Engineer: The target is an Xre family antitoxin from Bacillota, possibly a single domain of it: MRLDLLNEKIKESGKTMVHLANAVGITREAFYKKLSGEFEFKLSEMNALVEDLRLTKEERDKIFFNEDSE

The starting nanobody is: QVQLVESGGGLVQPGGSLRLSCAASGITKNVLMMGWYRQAPGKQRELVARSLIYRRRYYADSVKGRFTISRDNDKSTVYLQMNSLKPEDTAVYYCNILFVDSETDLLGDSWGQGTQVTVSS

The two are predicted to dock like this:
Amino acid sequence: MRLDLLNEKIKESGKTMVHLANAVGITREAFYKKLSGEFEFKLSEMNALVEDLRLTKEERDKIFFNEDSE
Amino acid sequence: QVQLVESGGGLVQPGGSLRLSCAASGITKNVLMMGWYRQAPGKQRELVARSLIYRRRYYADSVKGRFTISRDNDKSTVYLQMNSLKPEDTAVYYCNILFVDSETDLLGDSWGQGTQVTVSS
Repeated sequence: MRLDLLNEKIKESGKTMVHLANAVGITREAFYKKLSGEFEFKLSEMNALVEDLRLTKEERDKIFFNEDSE
Repeated sequence: QVQLVESGGGLVQPGGSLRLSCAASGITKNVLMMGWYRQAPGKQRELVARSLIYRRRYYADSVKGRFTISRDNDKSTVYLQMNSLKPEDTAVYYCNILFVDSETDLLGDSWGQGTQVTVSS
């Protein structure tokens, strides 16, 4: 998972942590732990982020299913 | 705004040690991650080590057992202790911090200017 690419998309979106956490269906604190890389996003959470951030299939795959280190 | 000041780079012989420091200023609360990346000439920037929100630590396989990341609990300062240095560790080392701005609730990050580490005989 490429957290650096995800963080880039989040910064570009201008969306708050409370907005994104709500979109994903988790608390802000749980969202922080996933953004830091401490816990992985569930598939339902990834899908919610893809929808809210309007990611293409390629961006989704590069961010969430890339086998590079992170 | 968050500003990062890196130090501790230099020239060292194989088997030697260096300690990198990164001091951050202007940070609001909610630091999510502090870490070190490196970039050798002609290569992509790669993750070296991270100190996460609950002080979990990640290391690249190439540095495990040789490098140690640490940070001050109440200060925005992160360190990278590099032992048993090899020529392949030669790179520019960058400090990175990921945070949430407490005023805006927006995600932010900052990168240092980099410090050169050269390992050669």

Where does it sit?

Analyst: Numbering each chain sequentially, CDR3 lies against the target's Asn7, Lys11 and Gly14 to Val18, while CDR1 and CDR2 meet the stretch from Tyr32 to Glu38. All structures and binding effects here come from computation, not measurement. Each variant is compared with the reference, the best design so far.

Engineer: What does Leu52 to Ile in CDR2 do?

Analyst: No real change is expected, so the reference stays. The nanobody shifts, and residue 52 leaves the target's Glu38 for Leu3 and Asp4. New CDR1 contacts may offset the lost salt bridge from binder Arg50 to target Glu70.

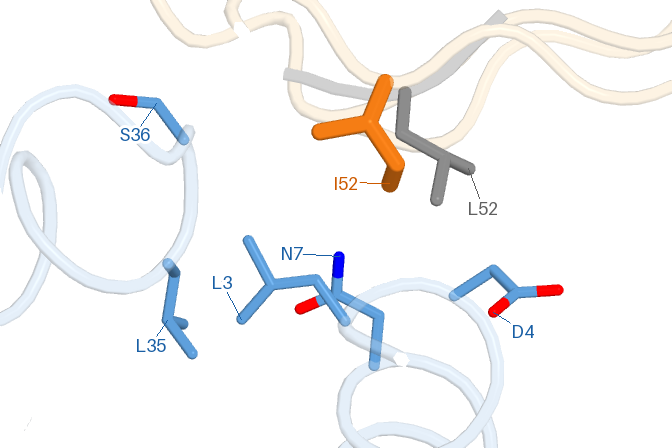
Leu52 to Ile near the target's Leu3 and Asp4, with the old side chain gray, the new one orange and target residues blue. Only one of the repeated predictions is pictured each time, with dashes for its possible hydrogen bonds; only those that persist from model to model count as bonds in the text.

Engineer: And its neighbor, Ile53 to Val?

Analyst: That is expected to help greatly, and it becomes the reference. Isoleucine lay against the target's Tyr32, Lys33 and Ser36; valine only grazes Ser36. The pose shifts, giving binder Val31 a backbone hydrogen bond to target Tyr32 and bringing binder Met33 onto Asp4. The smaller residue may allow better seating, but the previous variant gained those contacts too, so they cannot fully explain it.

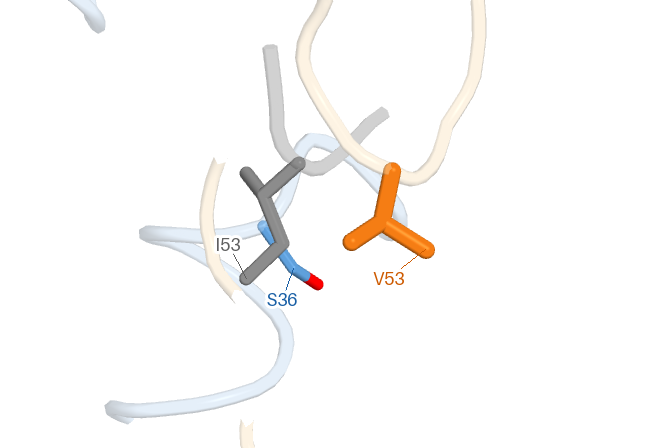
Ile53 to Val beside the target's Ser36.

Engineer: What about Tyr58 to Glu in CDR2?

Analyst: Predicted binding holds about level, and the reference stands. Tyrosine hydrogen-bonded to the backbone of the target's Met1 and Leu3, whereas glutamate just brushes Gly37 and Glu38. The nanobody moves again, trading some CDR1 contacts for framework contacts with the target's Arg2 and Asp4.

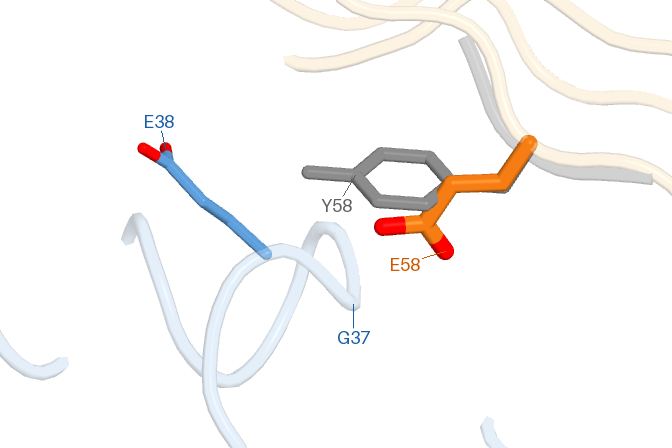
Tyr58 to Glu near the target's Gly37 and Glu38.

Engineer: Tyr54 to His, in the same loop?

Analyst: It is expected to hurt badly and is dropped. Tyrosine covered the target's Ser36 to Glu38 and made a backbone hydrogen bond with Ser36. Histidine loses that bond and hardly reaches Lys33 and Glu38, while binder Arg50 loses its salt bridge to Asp4. The smaller, more polar ring probably holds the loop less well.

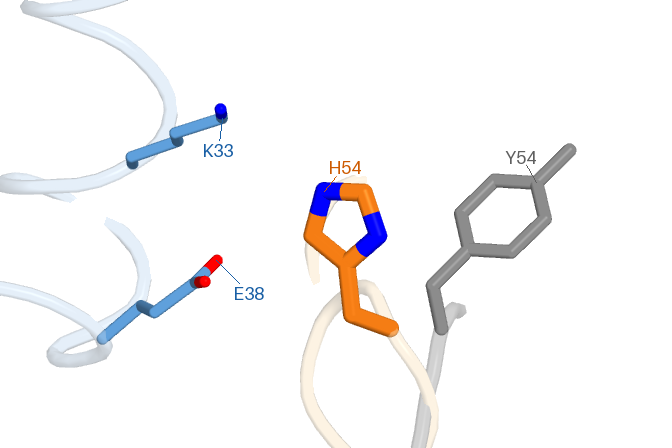
Tyr54 to His with the target's Lys33 and Glu38.

Engineer: How does Asn30 to Arg in CDR1 fare?

Analyst: This mutation is expected to help, and joins the reference. Asparagine only skimmed the target's Tyr32. Arginine is long enough to lie along that ring and form a salt bridge with Glu29, which apparently outweighs repulsion from the target's nearby Arg28.

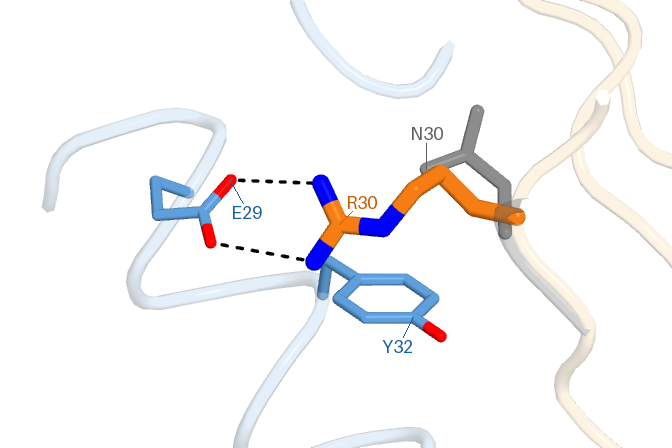
Asn30 to Arg beside the target's Glu29 and Tyr32.

Engineer: Suppose we take Leu52 to Tyr?

Analyst: Expect it to hurt considerably, so leucine stays. Leucine touched the target's Leu3 and Ser36. Tyrosine lies over Ser36 to Glu38 instead, hydrogen-bonding to the Gly37 backbone. That bond may not repay the lost hydrophobic contact with Leu3.

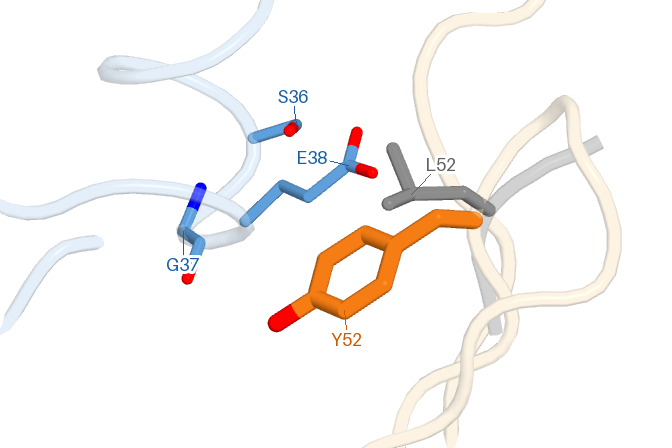
Leu52 to Tyr with the target's Ser36, Gly37 and Glu38.

Engineer: What about Tyr54 to Phe together with Leu98 to Ile in CDR3?

Analyst: The pair is expected to hurt and is set aside. Phenylalanine keeps tyrosine's contacts, including the backbone bond. Leu98 rested on the target's Asn7 and Lys11, but isoleucine has only glancing contact with Glu8 and Lys11. That casts suspicion on position 98, though neither mutation is isolated.

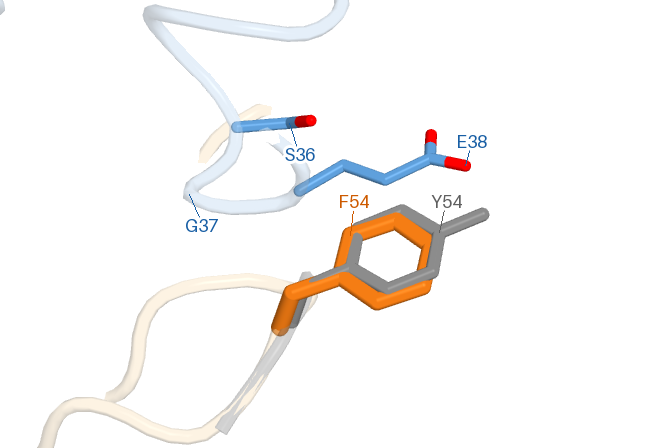
Tyr54 to Phe against the target's Ser36, Gly37 and Glu38.

Engineer: And Leu52 to Phe with Tyr54 to Trp?

Analyst: These are also expected to hurt, leaving the reference unchanged. Phe52 leaves the target's Leu3 and covers Ser36 to Glu38, where Tyr54 sat. Trp54 touches Lys33 instead and lacks the bond to Ser36. The two bulky rings may compete for room.

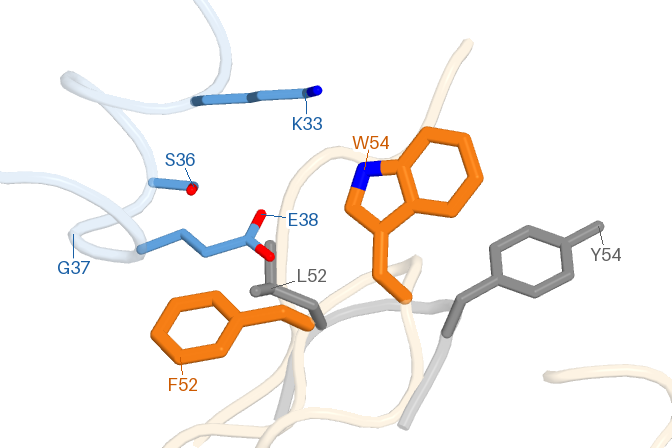
Leu52 to Phe and Tyr54 to Trp near the target's Lys33 and Ser36 to Glu38.

Engineer: What happens with Leu32 to Gly in CDR1?

Analyst: Glycine is expected to hurt severely and is not kept. Leucine nestled against the target's Tyr32, Leu35 and Ser36; without it, the complex cannot be placed reliably. Glycine probably leaves that largely hydrophobic patch bare and loosens the loop.

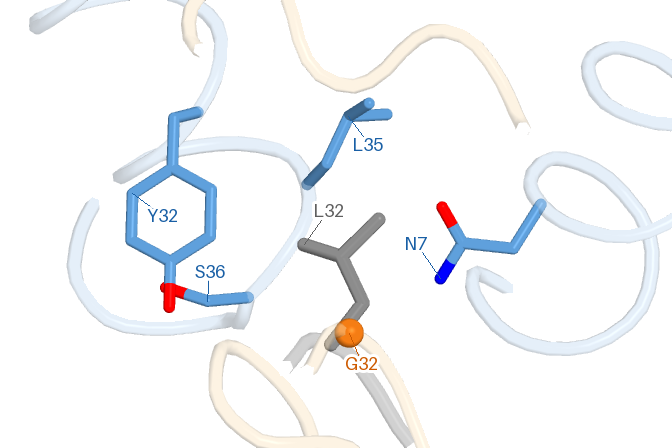
Leu32 to Gly, overlaid on the earlier pose, with the target's Tyr32, Leu35 and Ser36.

Engineer: Asp105 to Arg, in CDR3?

Analyst: It is expected to hurt a great deal, so aspartate remains. Aspartate accepted hydrogen bonds from the backbone of the target's Met17 and Val18 and formed a salt bridge with Arg28. An acid suits the exposed amide groups at the start of a helix. Arginine cannot play that role and would likely repel Arg28, and no dependable pose emerges.

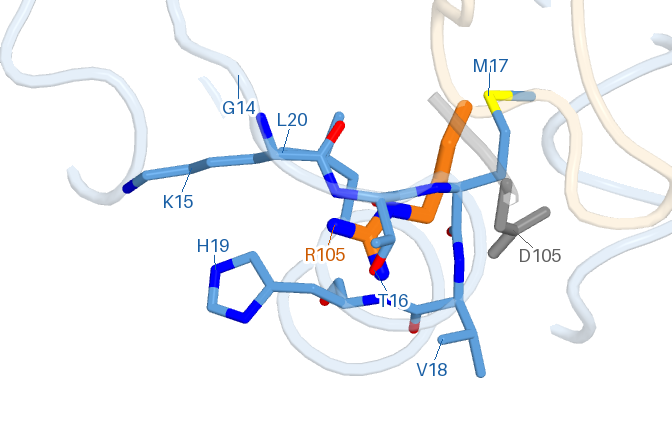
Asp105 to Arg, overlaid on the earlier pose, near the target's Thr16, Met17 and Val18.

Engineer: How about Leu52 to Val?

Analyst: Valine is expected to hurt, and the reference holds. It keeps the target's Ser36 but exchanges Leu3 for Glu38. Like the aromatic replacements, it misses Leu3, which isoleucine did reach on the starting design. That hydrophobic contact seems to matter.

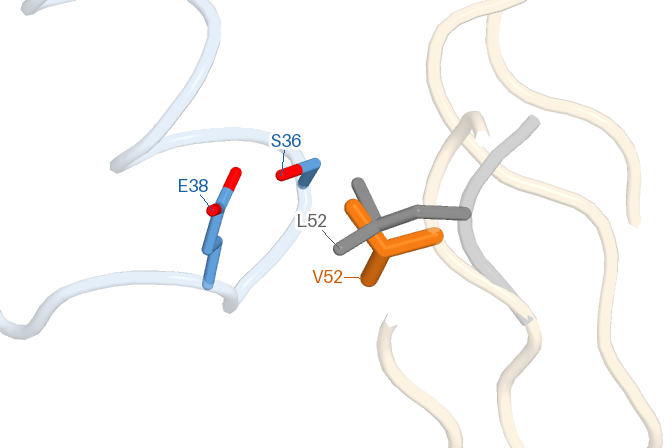
Leu52 to Val beside the target's Ser36 and Glu38.

Engineer: What do Leu98 to Phe and Asp109 to Val do in CDR3?

Analyst: Together they are expected to make little difference, and neither is adopted. Phenylalanine keeps the target's Asn7 and Lys11 and adds Glu8. Valine still touches Lys11 but loses aspartate's salt bridge to it. A gain and a loss may cancel, or both may be neutral.

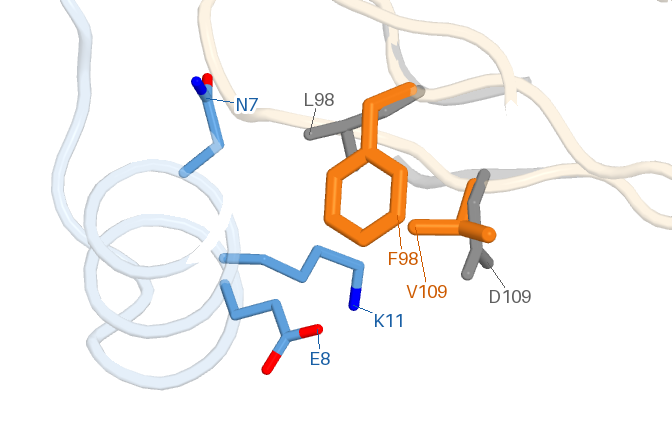
Leu98 to Phe and Asp109 to Val with the target's Asn7, Glu8 and Lys11.

Engineer: And Leu106 to Phe in that loop?

Analyst: The ring is expected to hurt and is not carried forward. Both side chains lie against the target's Gly14, Lys15 and Thr16, so the contacts do not explain the difference.

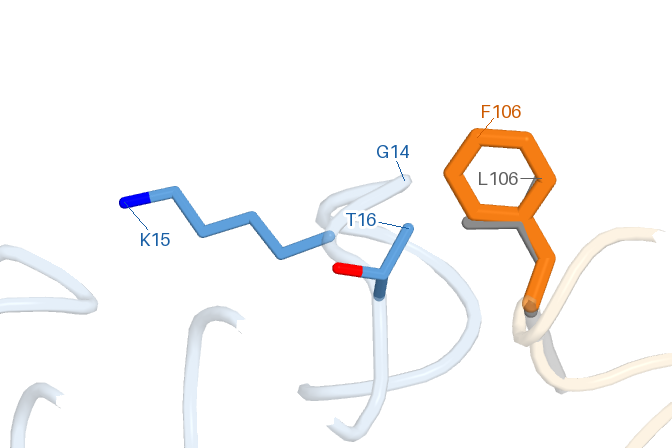
Leu106 to Phe beside the target's Gly14, Lys15 and Thr16.

Engineer: Met33 to His in CDR1, with Asp105 to Ala?

Analyst: That combination is expected to hurt sharply and is discarded. Met33 touched the target's Asp4, and Asp105 held Met17, Val18 and Arg28; now the pose is uncertain. Alanine, like arginine, lacks the carboxylate, which could be explanation enough, but histidine may contribute.

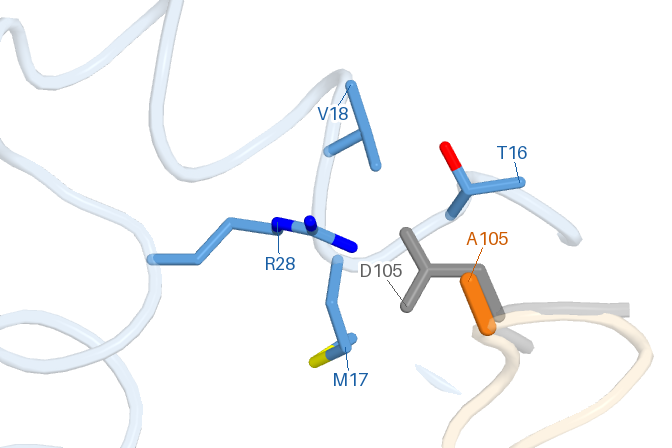
Asp105 to Ala with the target's Thr16, Met17, Val18 and Arg28.

Engineer: What about Arg56 to Asn in CDR2, with Leu106 to Arg?

Analyst: The two together are expected to help, giving a new reference. Arg56 touched the target's Leu3 and formed a salt bridge with Glu40, while asparagine merely grazes Met1. Arg106 gives up leucine's contact with Lys15 but hydrogen-bonds to the Gly14 backbone. That bond is a plausible source of the gain, though neither mutation can be credited alone.

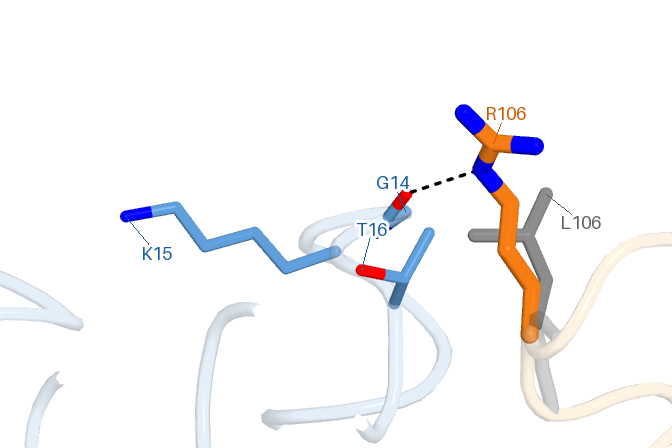
Leu106 to Arg near the target's Gly14, Lys15 and Thr16.

Engineer: And Leu98 to Pro?

Analyst: Proline is expected to hurt heavily, so the reference stays. Leucine's contacts with the target's Asn7 and Lys11 vanish, as do binder Arg50's salt bridge to Glu8 and Tyr54's bond to Ser36. Proline may distort the base of CDR3 and disturb the wider fit.

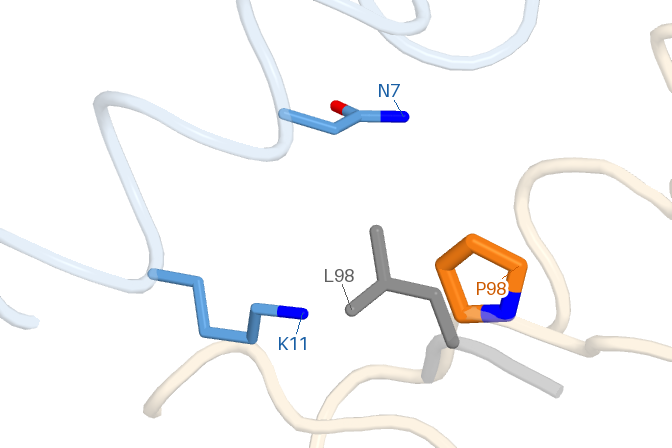
Leu98 to Pro with the target's Asn7 and Lys11.

Engineer: Which design comes out best?

Analyst: The one carrying Ile53 to Val, Asn30 to Arg, Arg56 to Asn and Leu106 to Arg, with a confidently modelled interface and far better predicted binding than the start: QVQLVESGGGLVQPGGSLRLSCAASGITKRVLMMGWYRQAPGKQRELVARSLVYRNRYYADSVKGRFTISRDNDKSTVYLQMNSLKPEDTAVYYCNILFVDSETDRLGDSWGQGTQVTVSS

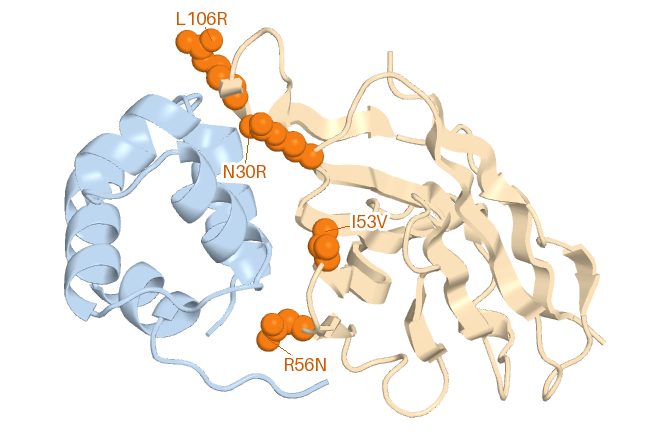
The final complex, with the target pale blue, the binder pale orange and the side chains that differ from the start as orange spheres.

Engineer: So what does this target want from a binder?

Analyst: The predictions favor a hydrophobic Leu32 against the target's Tyr32 and Leu35, and an acidic Asp105 facing the Met17 and Val18 backbone and Arg28. In CDR2 they favor an aliphatic residue at 52 that reaches Leu3, the smaller valine at 53, and tyrosine at 54 over Ser36 to Glu38. Leucine at 98 suits Asn7 and Lys11, and phenylalanine may be tolerated there.

Arginine is favored at 30, where it reaches the target's Glu29, and at 106 near Gly14, at least alongside Asn56. The predictions argue against glycine at 32, rings or valine at 52, histidine at 54, proline at 98, phenylalanine at 106 and giving up the acid at 105.